Interviewer: The target is a DUF222 domain-containing protein from Micrococcaceae: MRTTRQHLIVAQTVNAISKGQPGVPYVTALSDGWLLSAPTGSKRICHTVEEVWAAVISVFTDPSLLSRLLKHQQAYADDPDNEGLPARTAQVGSGLTARAAV

The starting binder is a nanobody: QLQLVETGGGLVKPGGSLRLSCVVSGFTFGRYIFAWVRQAPGKELEWVSSIGGNGAYTYYEDSVKGRFTISTDNAKNTLYLQMSSLKPEDTAVYYCARLEIDETIDIYWGQGTQVTVSS

Structure prediction before any mutation:
Amino acid sequence: MRTTRQHLIVAQTVNAISKGQPGVPYVTALSDGWLLSAPTGSKRICHTVEEVWAAVISVFTDPSLLSRLLKHQQAYADDPDNEGLPARTAQVGSGLTARAAV
Amino acid sequence: QLQLVETGGGLVKPGGSLRLSCVVSGFTFGRYIFAWVRQAPGKELEWVSSIGGNGAYTYYEDSVKGRFTISTDNAKNTLYLQMSSLKPEDTAVYYCARLEIDETIDIYWGQGTQVTVSS
Repeated sequence: MRTTRQHLIVAQTVNAISKGQPGVPYVTALSDGWLLSAPTGSKRICHTVEEVWAAVISVFTDPSLLSRLLKHQQAYADDPDNEGLPARTAQVGSGLTARAAV
Repeated sequence: QLQLVETGGGLVKPGGSLRLSCVVSGFTFGRYIFAWVRQAPGKELEWVSSIGGNGAYTYYEDSVKGRFTISTDNAKNTLYLQMSSLKPEDTAVYYCARLEIDETIDIYWGQGTQVTVSS
């Protein structure tokens, strides 16, 4: 069971890690998931952290972009200031990013 | 020059258990991820599980969650996959992979070990 505060923390984490990459959707917390807003204006609702990361990862289309994303996810998860849900969110992302690189 | 060697595969009955091992020789600097990837006959590669270099960042595909456990022994450069409650659909060649993370992601593969789950 996730709360609205937990959805906010996930959104903040994903946005912080993925910012600066052209095309990355902005993640907004909803009561039952997340709204992803692409710079093109398209919108998508996700209900799992895995869905959020899948959408974000799809923007990182080559190995060097995937490597940079993966480095950011791991660095974020290793930062003691991010212990708990922020680190776990980054950890889920790093697993999915590694999978996409294969 | 990195080399990965998988062991521990074999024939097991449904509901049984196996532990796969992957020993890595050679080293590079930087961040890395270990992974288990499998390929059933006539199927594409399927990502099974991954773990970060410090053992903290585990990920599992939905079909194996609760049944498989990935772990590392960094002192021995060894990756493990403990498989429990095995099903016929787990039958595959299991590959160890090491993703070295630098300017790009470089992937090193083992030779694979066969796991067969059959009555």

Where do they meet?

Designer: On a mostly helical site. Numbering each chain sequentially, binder CDR3 lies against target S67, L70 and K71, CDR2 against Q91, G95 and L96, and the framework around V102. Every structure and outcome here is a model's prediction, untested by experiment.

Interviewer: Binder R31 touches target Q74 and salt-bridges D78, D102's backbone hydrogen-bonds to S67 and K71, and T104 touches S64. How does R31N+D102G+T104I fare?

Designer: Better in prediction, so it becomes the template, the best design so far. N31 hydrogen-bonds to target Q74, G102 keeps the backbone bonds, and I104 adds P63. That hydrophobic contact may help, but no mutation is isolated.

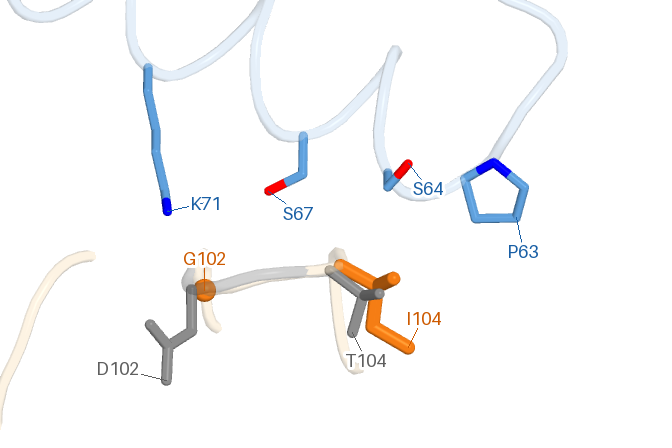
T104I and D102G beside target P63, S64, S67 and K71, with old side chains gray, new ones orange and target residues blue. Throughout, dashed lines are the polar contacts of just the one model drawn; a bond that most other predictions lack is treated as absent in the text.

Interviewer: G30 has no stable contact, I105 touches target S67, L70 and A101, and I107 touches V102. Should I worry about G30S+I105L+I107V?

Designer: No, predicted binding holds about level, and the template stays. S30 remains free, V107 keeps target V102, and L105 adds L66 and a backbone hydrogen bond to P63.

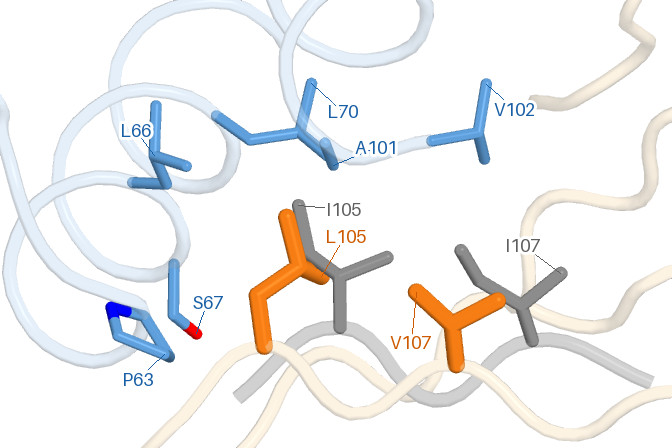
I105L and I107V near target P63, L66, L70 and V102.

Interviewer: Compare I105L alone, at that same patch, with the template. Which binds more tightly?

Designer: The variant, by prediction, and it becomes the template. L105 keeps target S67 and L70, trading A101 for packing and a backbone bond with P63. Leucine branches farther from the backbone, perhaps letting the loop settle closer.

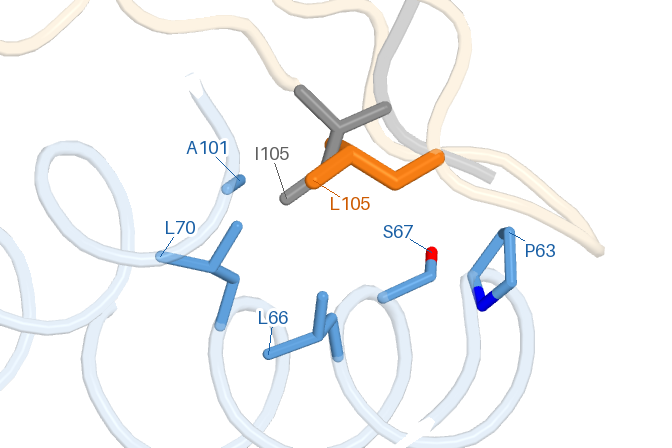
I105L among target P63, L66, S67, L70 and A101.

Interviewer: I33 touches target L70 and A98; I101 touches S67, L70 and K71; I104 touches P63 and S64. Is binding gained or reduced with I33L+I101M+I104V?

Designer: Reduced, in the model. L33 loses target A98, M101 trades S67 for Q74 and a backbone bond to K71, and V104 keeps its partners. The isoleucines may fit better, though I cannot single one out.

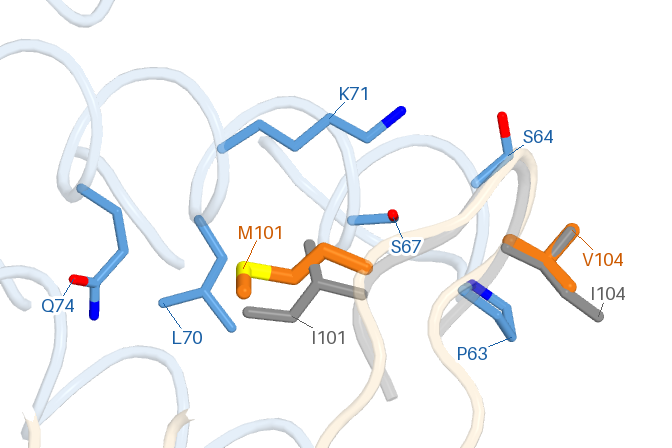
I101M and I104V near target P63, S64, L70, K71 and Q74.

Interviewer: S50 grazes target G95, E103 grazes S64, S67 and K71, and I104 rests on P63 and S64. Your verdict on S50H+E103N+I104Q?

Designer: A large predicted hindrance. No reliable pose emerges, so contacts cannot explain it.

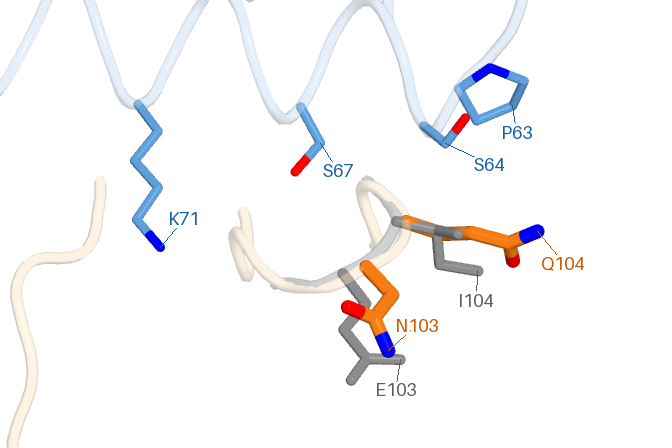
I104Q and E103N with target P63, S64, S67 and K71.

Interviewer: F29 makes no lasting target contact. How does F29S fare?

Designer: About equally in prediction, so it is set aside. Serine makes no lasting contact either.

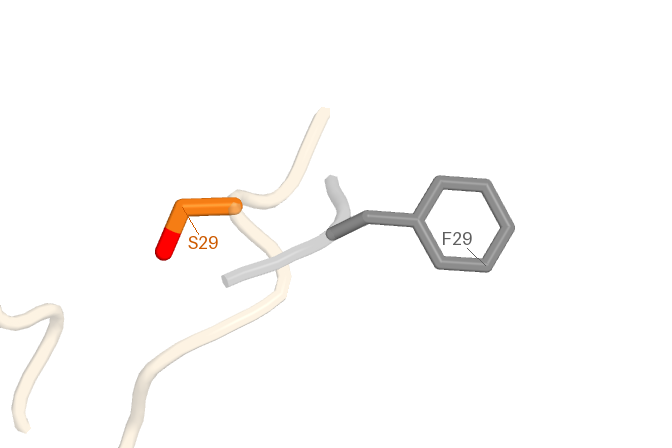
F29S, with no target residue nearby.

Interviewer: E103 only brushes target S64, S67 and K71. Should I worry about E103T?

Designer: Yes, binding is predicted to worsen. Threonine brushes the same residues, but may lose an attraction between glutamate's negative charge and target K71.

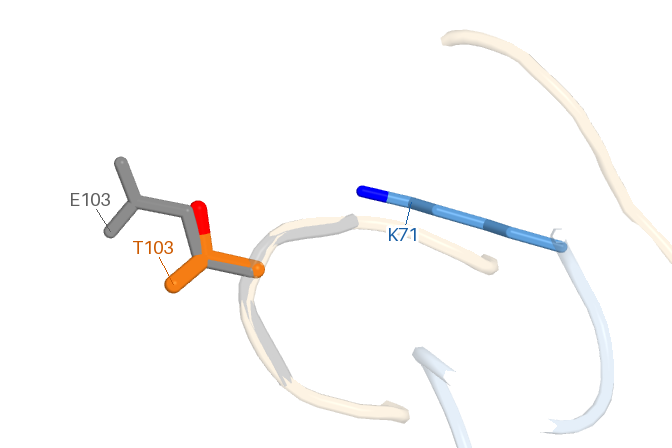
E103T beside target K71.

Interviewer: I33 sits against target L70 and A98. Which binds more tightly, I33G or the template?

Designer: The template, by a wide predicted margin. The variant has no dependable pose. Removing the side chain probably leaves a hydrophobic gap.

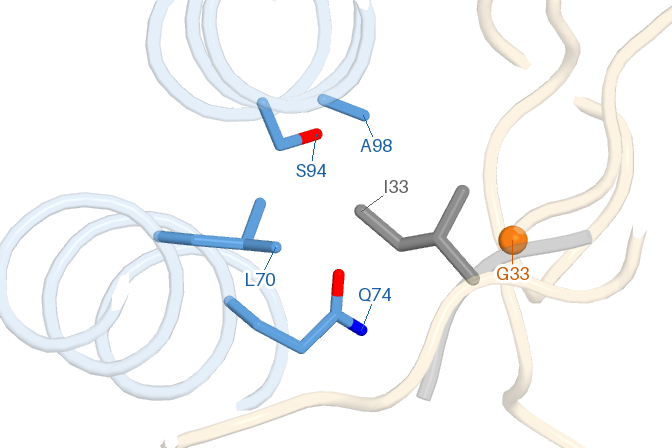
I33G with target L70, Q74, S94 and A98.

Interviewer: F29, A56 and D106 all lack stable contacts. Is binding gained or reduced with F29S+A56R+D106R?

Designer: Gained, in prediction, and all three enter the template. R56 forms a salt bridge with target D78, while S29 and R106 stay free. That charge pairing is the likeliest reason, though A56R is not isolated.

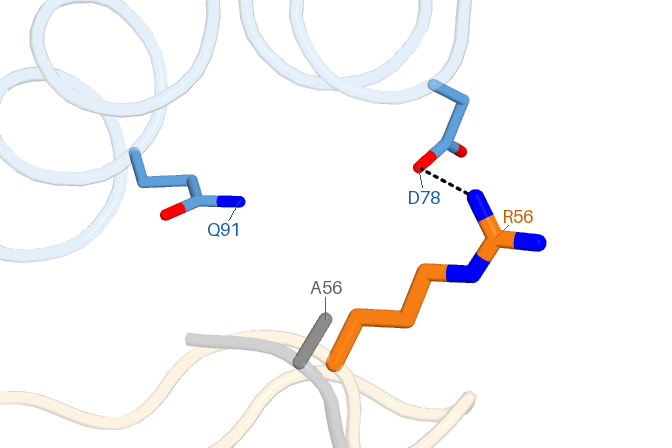
A56R near target D78 and Q91.

Interviewer: G30 is free, N54 grazes target D78, and I101 lies on S67, L70 and K71. Is G30S+N54S+I101G a help or a hindrance?

Designer: A severe hindrance, as modelled. The pose shifts, S30 grazes target D78, S54 is free, and G101 makes only a backbone bond to Q74. Lost isoleucine packing is my main suspect.

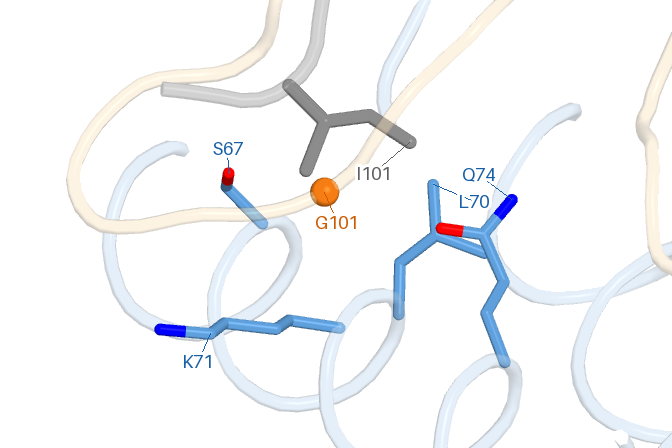
I101G beside target S67, L70, K71 and Q74.

Interviewer: Alongside I101's patch, L105 covers target P63, L66, S67 and L70, and I107 covers A101 and V102. How does I101Y+L105I+I107F fare?

Designer: Far worse in prediction, without a trustworthy pose. The aromatic rings may crowd the interface, and L105I reverses an earlier gain.

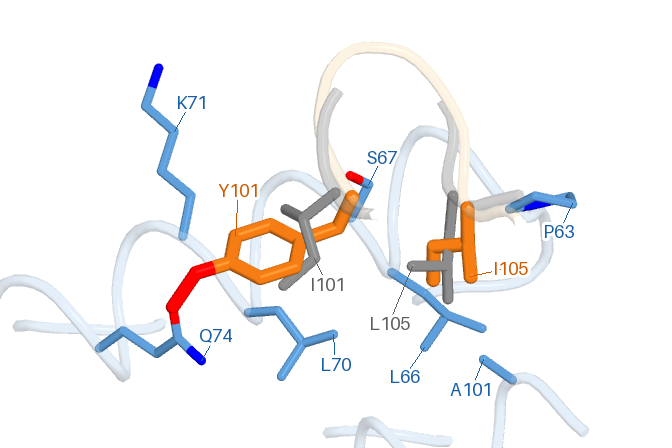
L105I and I101Y with target P63, L66, S67, L70 and K71.

Interviewer: G52 is free, N54 skims target D78, and I107 contacts A101 and V102. Might G52N+N54S+I107V wreck binding?

Designer: No, it seems to leave predicted binding alone. N52 and S54 are free, and V107 only skims its partners, suggesting some tolerance for a smaller side chain. The template stays.

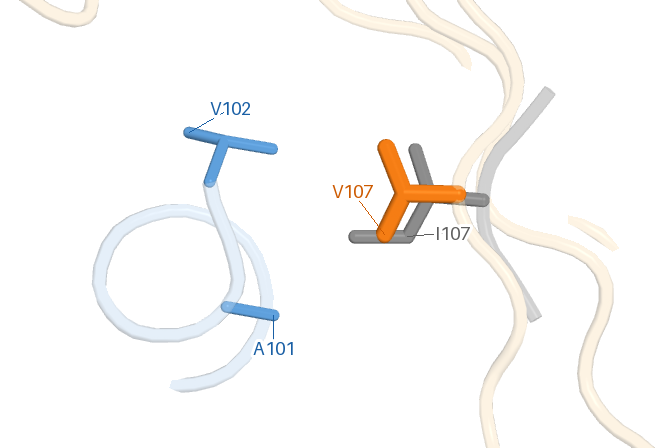
I107V beside target A101 and V102.

Interviewer: Compare G52N alone, at that free position, with the template. Which binds more tightly?

Designer: Neither; their predictions look equivalent. N52 just reaches target S94, apparently too lightly to matter.

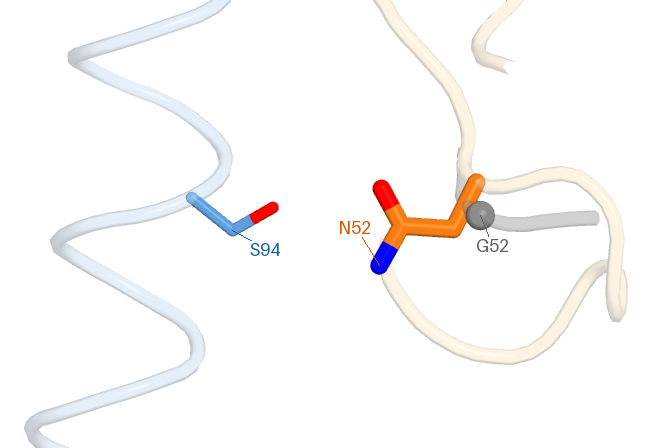
G52N near target S94.

Interviewer: Back to E103, lightly touching target S64, S67 and K71. Is binding gained or reduced with E103L?

Designer: Reduced, the model says, despite the same light contacts. Polar threonine and hydrophobic leucine both fall short, which suggests the charge matters.

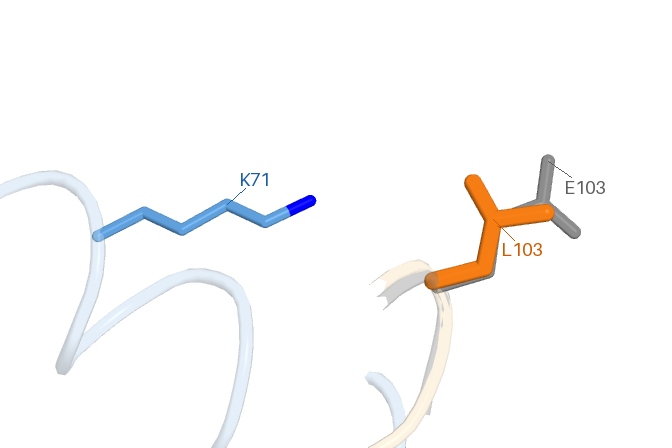
E103L beside target K71.

Interviewer: Y32 brushes target Q74. Your verdict on Y32D?

Designer: Neither help nor hindrance in prediction, so the template stays. D32 has no stable contact, and the ring probably contributes little.

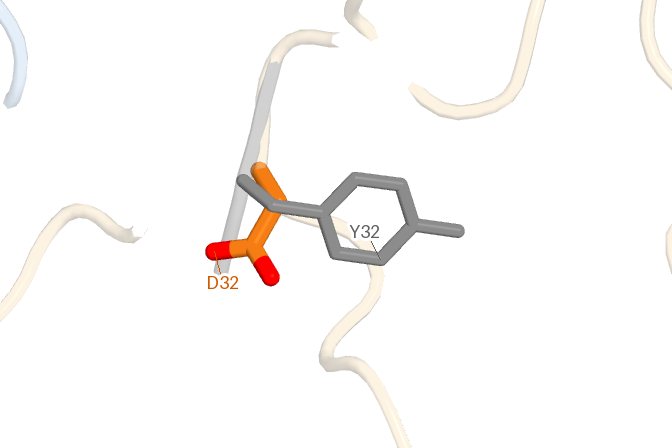
Y32D, with no target residue nearby.

Interviewer: Besides Y32 near target Q74, Y57 rests on Q91, and I104 on P63 and S64. How does Y32W+Y57N+I104V fare?

Designer: Worse, as computed. W32 makes a backbone bond to target Q74 and N57 keeps Q91, but V104 loses S64, and binder G102 loses its bond to K71. A loosened CDR3 could be responsible.

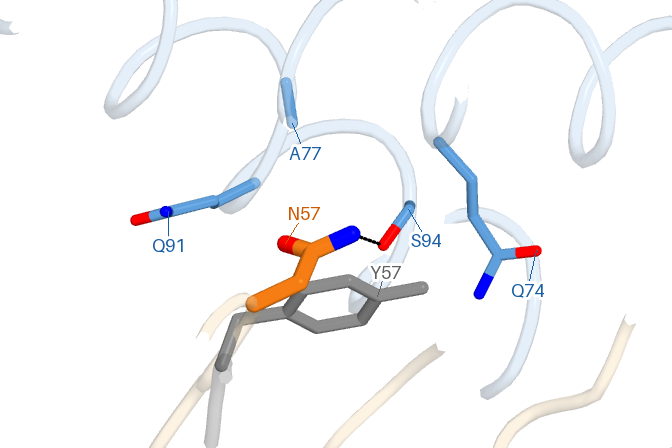
Y57N among target Q74, A77, Q91 and S94.

Interviewer: N31 grazes target K71 and Q74, Y32 grazes Q74, and G102's backbone bonds to S67 and K71. Should I worry about N31H+Y32S+G102F?

Designer: Yes, predicted binding worsens greatly, with no credible pose. Phenylalanine may disrupt the loop's close approach, but the mutations cannot be separated.

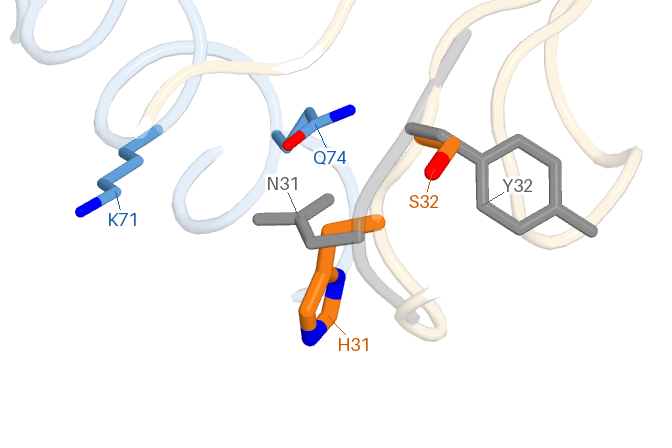
N31H and Y32S laid onto the template's pose, near target K71 and Q74.

Interviewer: G30 has no lasting contact. Which binds more tightly, G30S alone or the template?

Designer: Neither, by prediction, so the template stays. S30 is also free, and binder Y59 trades target L96 for Q91 and V92 without evident benefit.

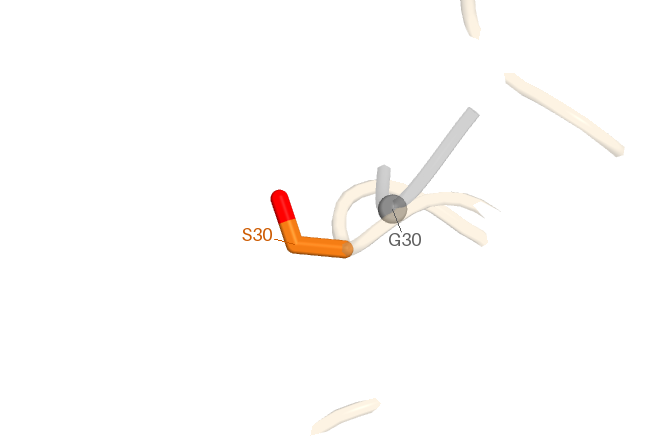
G30S, with no target residue nearby.

Interviewer: Which design is best overall?

Designer: The one carrying F29S+R31N+A56R+D102G+T104I+I105L+D106R, predicted to bind far better than the start, with a confidently modelled interface: QLQLVETGGGLVKPGGSLRLSCVVSGFTSGNYIFAWVRQAPGKELEWVSSIGGNGRYTYYEDSVKGRFTISTDNAKNTLYLQMSSLKPEDTAVYYCARLEIGEILRIYWGQGTQVTVSS

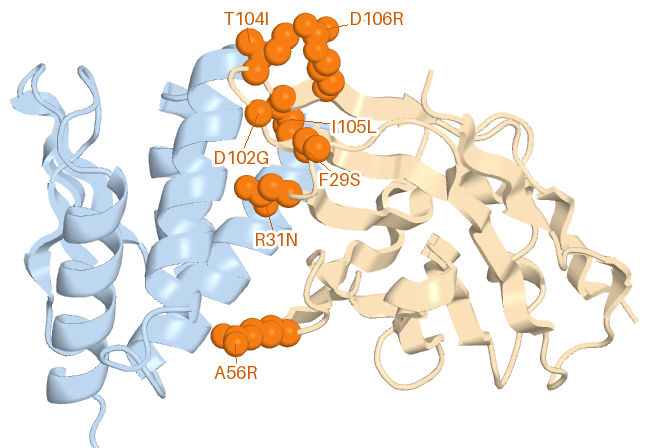
The final complex, target pale blue and binder pale orange, with side chains changed from the start as orange spheres.

Interviewer: What does this target want from a binder?

Designer: The predictions favor aliphatic side chains around target L70: binder I33, I101 and L105, where leucine beats isoleucine. Nearby, I104 covers target P63 and S64, while backbone bonds tie CDR3 to P63, S67 and K71. Binder V37, W47, L99, I107 and W109 give target V102 hydrophobic surroundings, and aromatic Y57 and Y59 cover Q91, G95 and L96.

At the edges, they appear to favor complementary charges: binder R56 against target D78, and binder E103 near target K71. Binder positions 29, 30, 32 and 52 tolerate the single mutations tried.

They disfavor glycine at binder position 33 and neutral replacements for E103. On the less direct evidence of combined mutations, they also argue against glycine at 101 and aromatic bulk at 101, 102 or 107.